# Fitting a minibinder to L-rhamnose mutarotase

On L-rhamnose mutarotase from Sphingopyxis, two helices and a loop form a patch of tryptophans, prolines and small side chains, with charged residues alongside. A 91-residue minibinder was modelled over this surface and changed by one or two swaps at a time. All structures and binding effects described here were computed, and none was measured in an experiment.

Target sequence: MRARAVYLLDLRDADLAQEYADWHRPGRVPPAVLSDIRTAGIVGMEIFHSGNRLAMVVETREDGNLNCLRPGPETRAWEACMDAYQQPLSGAPMAVKWQPTNCIFNLSDHEN

Starting binder: MKLDLKKIAKKLSPEDRKIVERAFKIDPDAIEEISEEEMDKAVDIAAKAARKLGDPENEQGFMMAGAFYKMAIAGDEDGKKEWKKMLRQIQ

Backbone model:
């Protein structure tokens, strides 16, 4: 019914974690950005950090994902502002910010 | 988010105020009169002033305005529209 994906990204420095989190507090994310997320079919989105590593968990309706997002100008500007905090994972392909991951274990696959 | 220039201007040196006002008080249709370097400097000054005042909404507003400016000079018509919209709302 829902697809879940996990994406990785780094902060440029772990010391930026609090400031980065502050930008994502309720009321701080522009409504147009939130609307673009929902329009892309995203029904759940959480970002976690440990040190400088970010992990984003996204839940989508069957055919939504970050790659299908068609961002408006506010989302594009927001992402540009976030670039000041973020850096690609080492070895990531050019032009890929949030690196997709592969699920290698799901307990549900081991139930009858 | 908003651009409250009057609030931060009270805390700026005369030199810094002139730089910020040049970038943010121009005719929105005259975008080519401000260079990318001038806008970057103005955004840095304004956003830092807003942060020192504990005004994150204003800090975000100046950073977003800078991003819209860069989109606009790169030929993004939606970014240009948003840039003009923000400048027309400046306080």
């Amino acid at each position: 019914m829902r697809a879940r994906a996990v994406y990785l990204l780094d902060l440029r420095d772990a010391d930026l974690a609090q400031e980065y989190a502050d930008w994502h507090r309720p009321g701080r994310v522009p409504p147009a950005v939130l609307s673009d997320i929902r329009t892309a079919g995203i029904v759940g989105m959480e970002i976690f950090h440990s040190g400088n590593r970010l992990a984003m968990v996204v839940e989508t309706r069957e055919d939504g994902n970050l790659n299908c997002l068609r961002p408006g100008p506010e989302t594009r500007a927001w992402e540009a502002c976030m670039d000041a905090y973020q850096q690609p994972l080492s070895g990531a392909p050019m032009a890929v910010k949030w690196q997709p991951t592969n699920c290698i274990f799901n307990l549900s696959d081991h139930e009858n | 988010m908003k651009l409250d220039l009057k609030k931060i201007a009270k805390k700026l040196s005369p030199e810094d105020r002139k730089i910020v006002e040049r970038a943010f008080k121009i005719d929105p249709d005259a975008i080519e009169e401000i260079s990318e370097e001038e806008m970057d400097k103005a955004v840095d000054i304004a956003a830092k002033a807003a942060r020192k005042l504990g005004d994150p909404e204003n800090e975000q507003g100046f950073m977003m305005a800078g991003a819209f400016y860069k989109m606009a000079i790169a030929g993004d018509e939606d970014g240009k529209k948003e840039w003009k919209k923000m400048l027309r709302q400046i306080q």

The binder's fourth helix supplied most of the starting interface. Its E59, Q60 and M63 lay against target W23, while its M64, A67, F68 and M71 surrounded target A77. Binder R51 and D76 added salt bridges to target E19 and R76, respectively.

## D76Y+E82D

D76Y+E82D was predicted to be severely damaging. Binder D76, in a loop, had paired with target R76, and E82, in helix 5, had rested on target P73. The variant could not be placed reliably on the target. Losing the salt bridge or shortening residue 82 may have mattered, but the swaps were not separated.

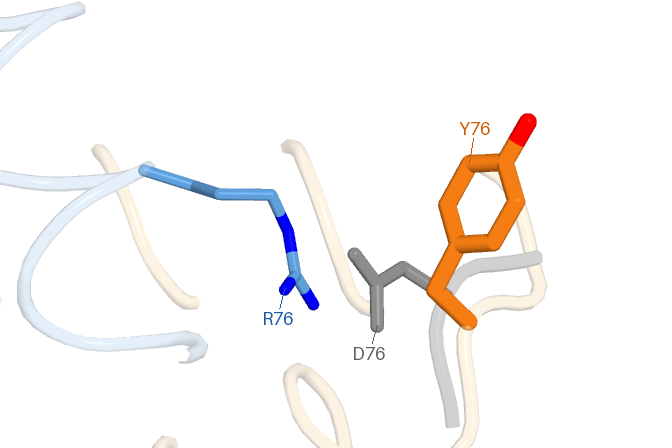
D76Y near target R76, with the variant laid onto the earlier design's pose, the old side chain in gray, the new one in orange and the target residue in blue. Each close-up shows one of several predicted models, with close polar atoms joined by dashes; the discussion ignores those that don't recur across predictions.

## A67V+E82M

With A67V+E82M, predicted affinity was lower than for the start. Valine extended alanine's contact with target A77 to A80, and methionine met target P73 and E74 without glutamate's negative charge. However, binder M64 traded target W78 for P30, and binder M71 lost target R76 and A77. That disturbed packing may have outweighed the local gains.

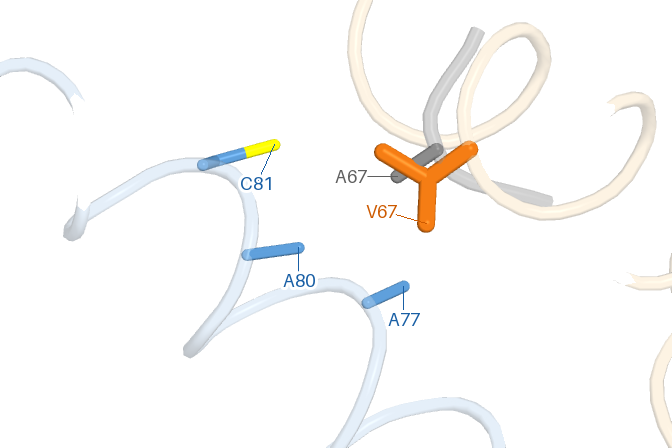
A67V beside target A77, A80 and C81.

## K80L

K80L was predicted to be tolerated. Neither lysine nor leucine at this helix 5 position made lasting contact with the target, which probably explains why removing the charge mattered little. The starting design stayed in place.

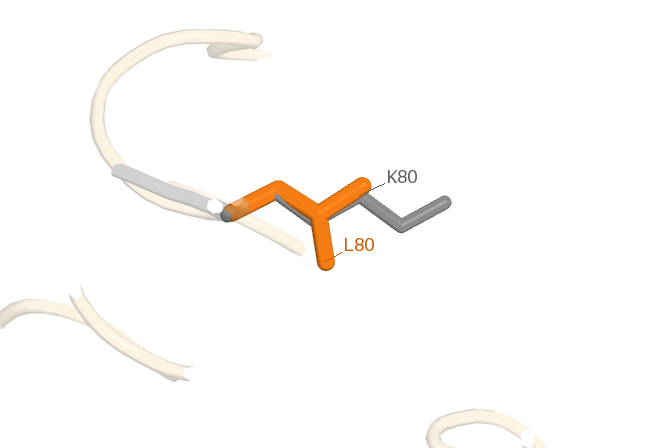
K80L, with no target residue close enough to be drawn.

## M64F+D76F

M64F+D76F came out level with the start in the prediction. The ring at 64 kept methionine's contacts with target E74, A77 and W78 and added P30 and C81. At 76, phenylalanine only grazed target R76, giving up the salt bridge. A gain may have offset a loss, or both effects may have been small. Neither swap was kept.

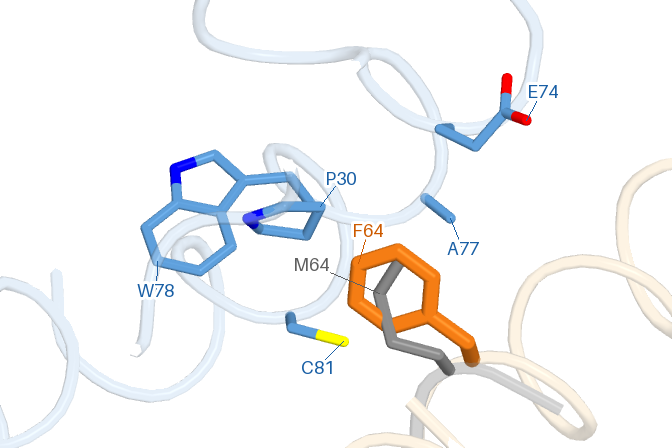
M64F among target P30, E74, A77, W78 and C81.

## A67W

The A67W variant was predicted to bind far more weakly. The alanine had sat directly against target A77, and with tryptophan there, no dependable bound arrangement emerged. The helices probably approach too closely at this spot to admit such a large ring.

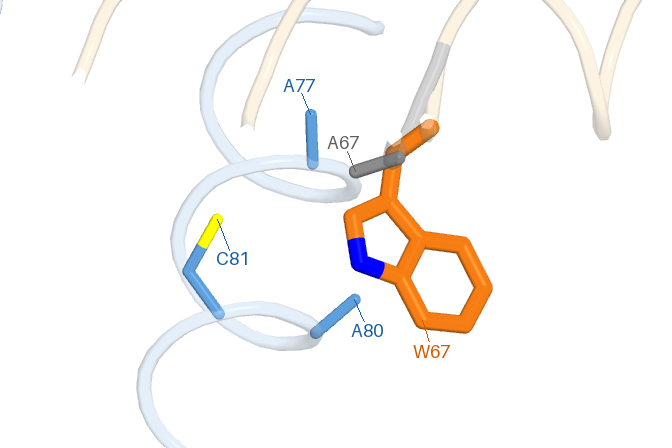
A67W with target A77, A80 and C81.

## F68N+D78M

F68N+D78M fell far behind the start in the prediction. Binder F68 had covered target P73, E74 and A77, while D78, in helix 5, had touched P73. The variant's position on the target was uncertain. Replacing a broad nonpolar ring with a small polar amide is a plausible cause, though D78M may have contributed.

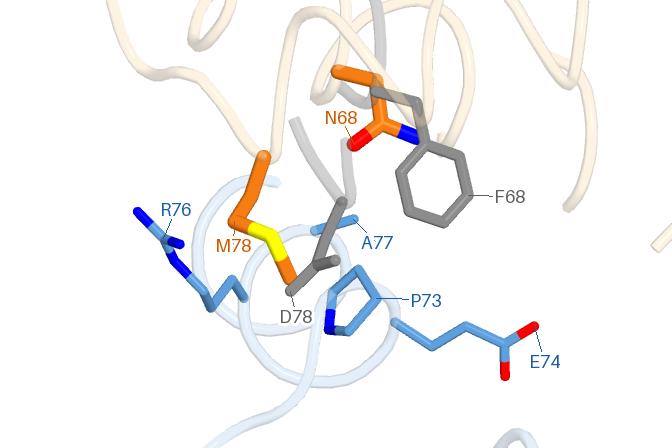
F68N+D78M with target P73, E74, R76 and A77.

## P56Y+E82I

P56Y+E82I was predicted to be advantageous. Tyrosine, early in helix 4, leaned on target R28 as proline had. Isoleucine preserved the contact with target P73 while removing a negative charge beside target E74. Relief of that repulsion could have helped, but the variant containing E82M had also removed it and fared worse, so tyrosine or side-chain shape may share the credit. Both swaps were carried forward in the new best design so far.

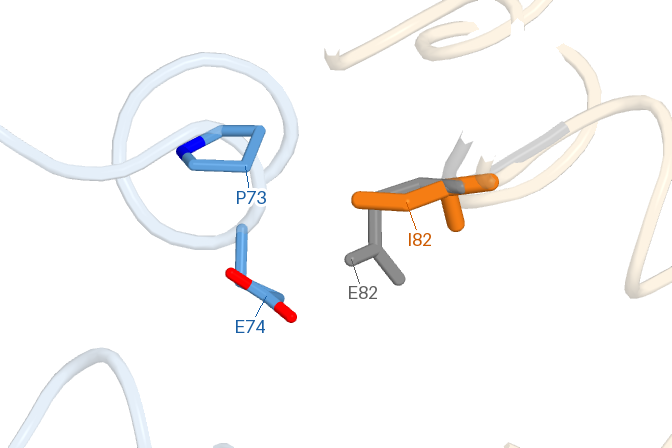
E82I beside target P73 and E74.

## M64F+M71L

Against the new best design so far, M64F+M71L had lower predicted affinity. Phenylalanine added target P30 to methionine's contacts with A77, W78 and C81. Leucine at 71 held target R76 and A77 but lost P73. Since M64F had appeared in a tolerated pair, the shorter reach of leucine is the likelier cause, although it was not tested alone.

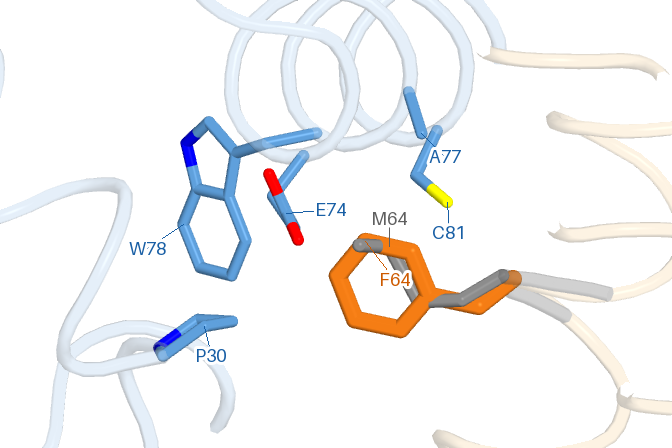
M64F surrounded by target P30, E74, A77, W78 and C81.

## A65I

A65I left predicted affinity about the same and was not kept. Although it lies in helix 4, position 65 did not consistently touch the target with either side chain. Consecutive helical residues point in different directions, so the added bulk probably missed the surface that binder M64 engaged.

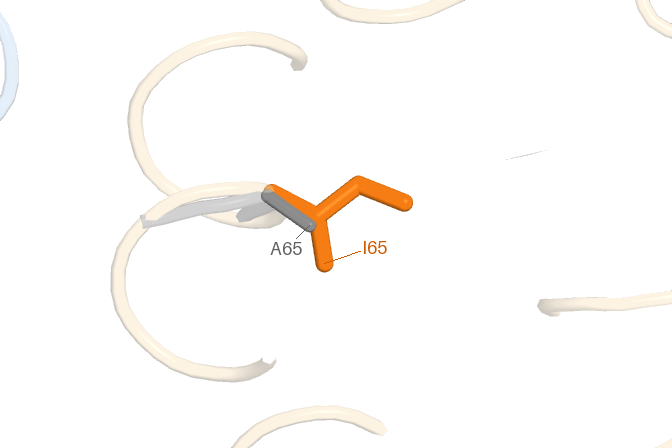
A65I, with no target residue near enough to show.

## Q60F+M71Q

Q60F+M71Q was predicted to be damaging. Binder Q60 had touched target W23 and P30 and hydrogen-bonded to the backbone of R28. Phenylalanine extended the packing to target W78 and C81 but could not form that bond. Glutamine at 71 gained a hydrogen bond to the backbone of target P73 while losing R76 and A77, and binder M63 slipped off target W23. The new contacts apparently did not repay these losses.

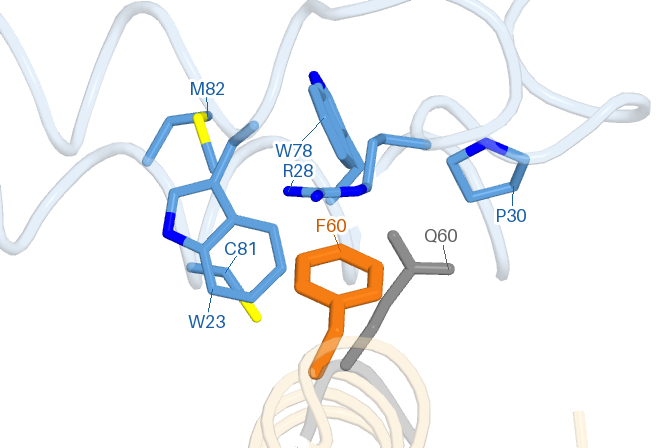
Q60F among target W23, R28, P30, W78, C81 and M82.

## F68V

Predicted affinity was much lower with F68V. Where phenylalanine had spanned target P73, E74 and A77, valine only brushed A77, although binder I82 picked up target E74. Valine is nonpolar too, so this single swap suggests that the site needs the ring's reach and breadth as well as its oily character.

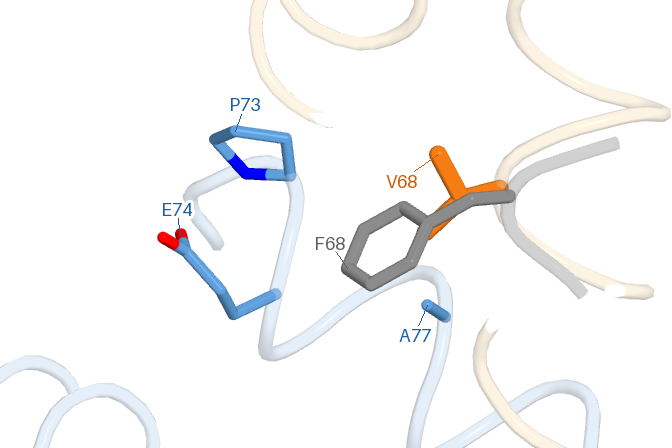
F68V facing target P73, E74 and A77.

## D40E

D40E was neutral in the prediction and was left behind. It lengthened a helix 3 side chain by one carbon while keeping the charge, and neither version had a persistent partner on the target.

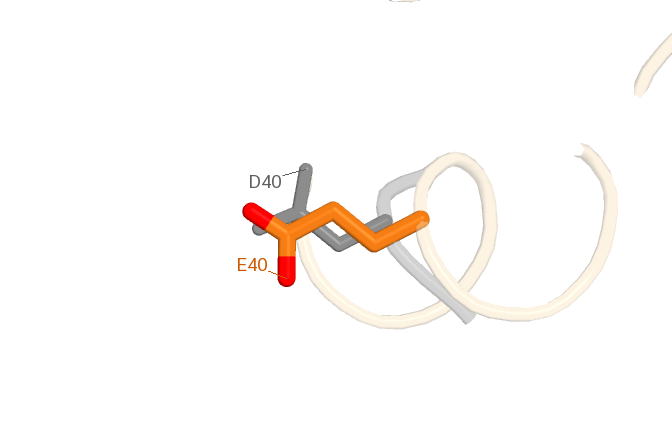
D40E, with no target residue within drawing distance.

## E59N+A67V

E59N+A67V was predicted to bind about as tightly as the best design so far. Binder E59 had touched target W23 while sitting near the similarly charged E19. Asparagine instead hydrogen-bonded to E19, and valine again reached target A80. Binder M63, M64 and I82 also gained target Y85, W23 and E74, respectively. These contacts do not explain the lack of improvement, and the pair was not kept.

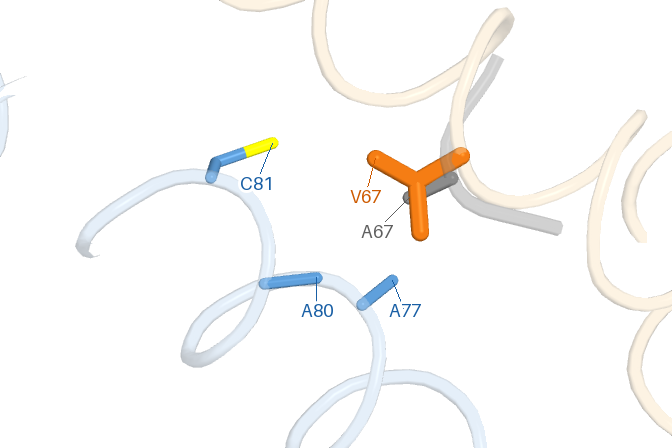
A67V next to target A77, A80 and C81.

## D76E

D76E was predicted to be tolerated, without displacing the best design so far. Glutamate preserved aspartate's salt bridge to target R76. The binder's loop and the flexible arginine could presumably accommodate the extra length.

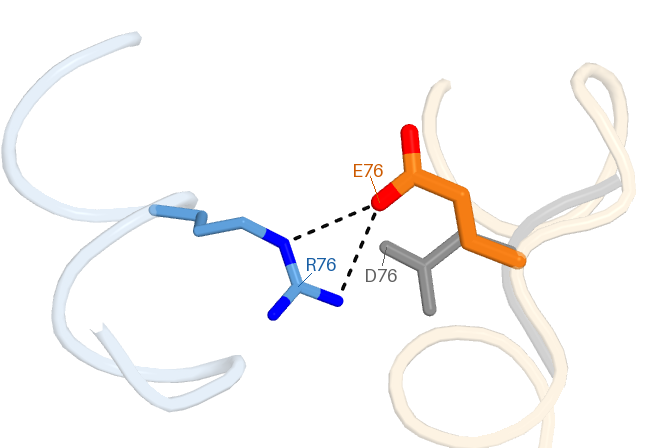
D76E opposite target R76.

## F68G

F68G came out behind in the prediction. Glycine lost the ring's contacts with target P73, E74 and A77, and binder M71 also lost P73. Meanwhile, binder I82 gained target E74 and A77, and binder K85 formed a salt bridge to E74. This compensation from helix 5 may explain why removing the side chain cost less than substituting valine.

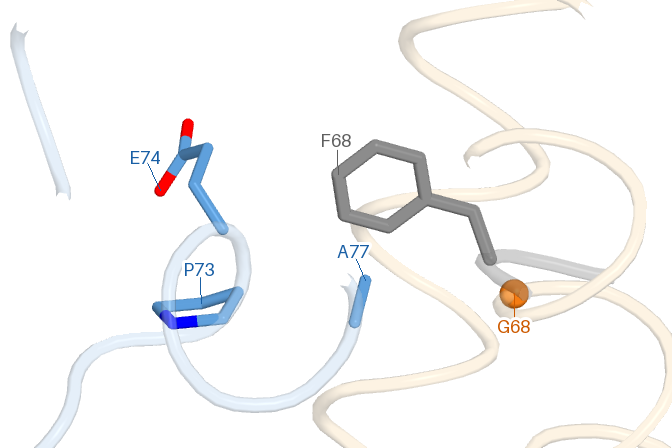
F68G with target P73, E74 and A77.

## R51K+I82F

R51K+I82F made little difference to predicted affinity and was not adopted. Lysine, in helix 3, kept the salt bridge to target E19 without arginine's additional packing. Phenylalanine at 82 retained target P73 and added E74. Both sites seemed to accept a different shape with similar chemistry.

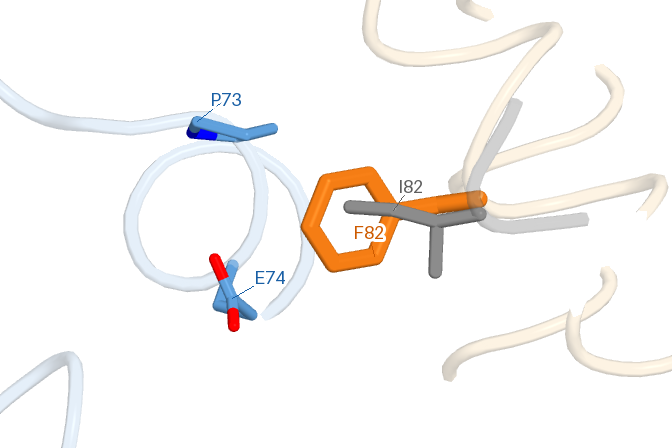
I82F beside target P73 and E74.

## F68Y+I82T

The F68Y+I82T variant was predicted to bind more weakly. Tyrosine covered target P73, E74 and A77 just as phenylalanine had, but the smaller, more polar threonine lost isoleucine's hold on P73. The contacts pointed toward position 82, though this pair alone could not settle the cause.

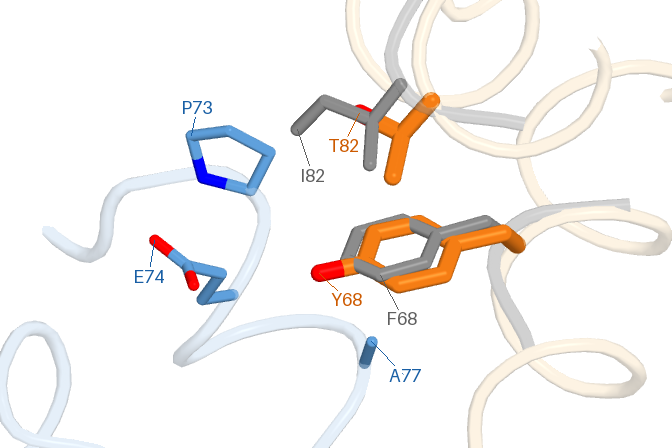
F68Y+I82T near target P73, E74 and A77.

## F68Y

On its own, F68Y was predicted to be tolerated. The ring kept target E74 and A77 while losing P73, and binder R51 gained a salt bridge to target D22. The swap was not kept, but it suggested that the preceding setback came from I82T, either alone or in combination with tyrosine.

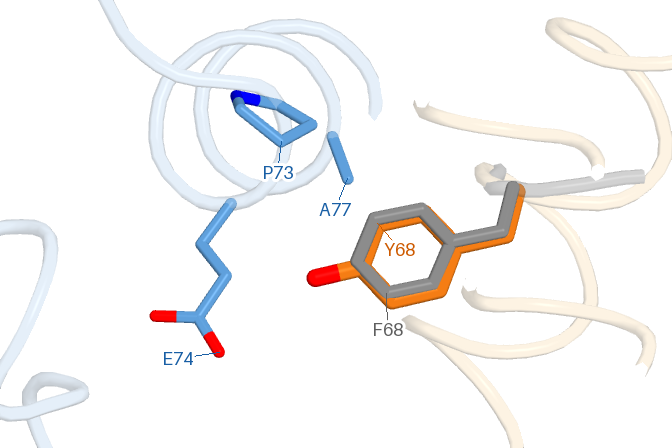
F68Y facing target P73, E74 and A77.

## E59I

With E59I, the binder was predicted to bind more tightly. Isoleucine gave up glutamate's contact with target W23 and settled against E19, where the two negative charges had been close. Binder Y56 gained target E19 and D22, and binder M63 reached target Y85. The variant containing E59N had removed the same charge without benefit, so nonpolar packing may have mattered too, though A67V clouds that comparison. E59I was kept.

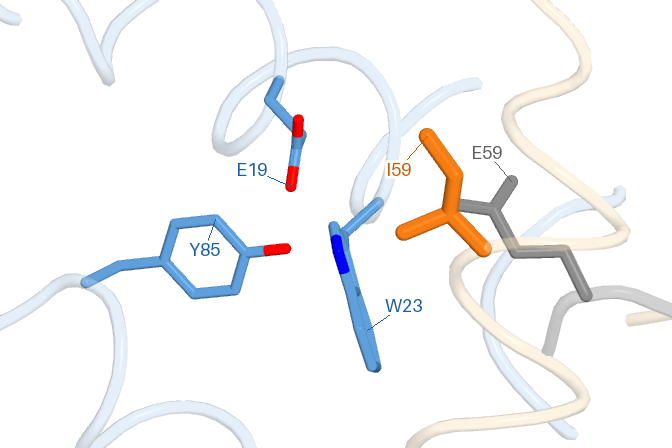
E59I among target E19, W23 and Y85.

## The resulting design: P56Y+E59I+E82I

The best design overall carried P56Y+E59I+E82I. It came out ahead of the start in the prediction, with a confidently modelled interface.

Final binder: MKLDLKKIAKKLSPEDRKIVERAFKIDPDAIEEISEEEMDKAVDIAAKAARKLGDYENIQGFMMAGAFYKMAIAGDEDGKKIWKKMLRQIQ

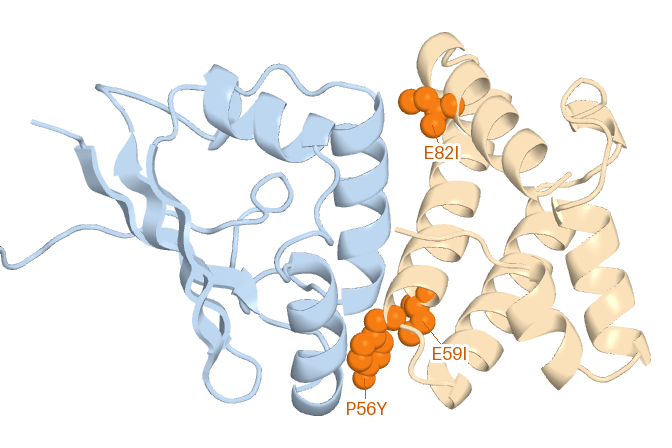
The whole final complex, with the target in pale blue, the binder in pale orange and the side chains of P56Y+E59I+E82I as orange spheres.

## What this target wants from a binder

The predictions favored a closely fitted, largely nonpolar helix over target W23 and the stretch from P73 to Y85. The clearest preferences were an aromatic ring at binder 68, either phenylalanine or tyrosine, and a small residue at 67. Binder M63, M64 and M71 supplied the surrounding packing, and Q60 bonded to the backbone of target R28. Variants replacing Q60 or M71 fell behind, although always as paired swaps.

Beside target E19 and E74, the predictions favored nonpolar side chains over acids: isoleucine at binder 59 and isoleucine or phenylalanine at 82. Binder Y56 also ended up against target E19 and D22, but its own contribution was never isolated. A positive residue at binder 51 and an acid at 76 maintained the salt bridges, though one tolerated pair did without the latter.

The predictions argued against a very bulky residue at binder 67, loss of the ring at 68 and, less directly, a small polar residue at 82. Swaps at binder 40, 65 and 80, which lacked lasting target contacts, offered no predicted gain.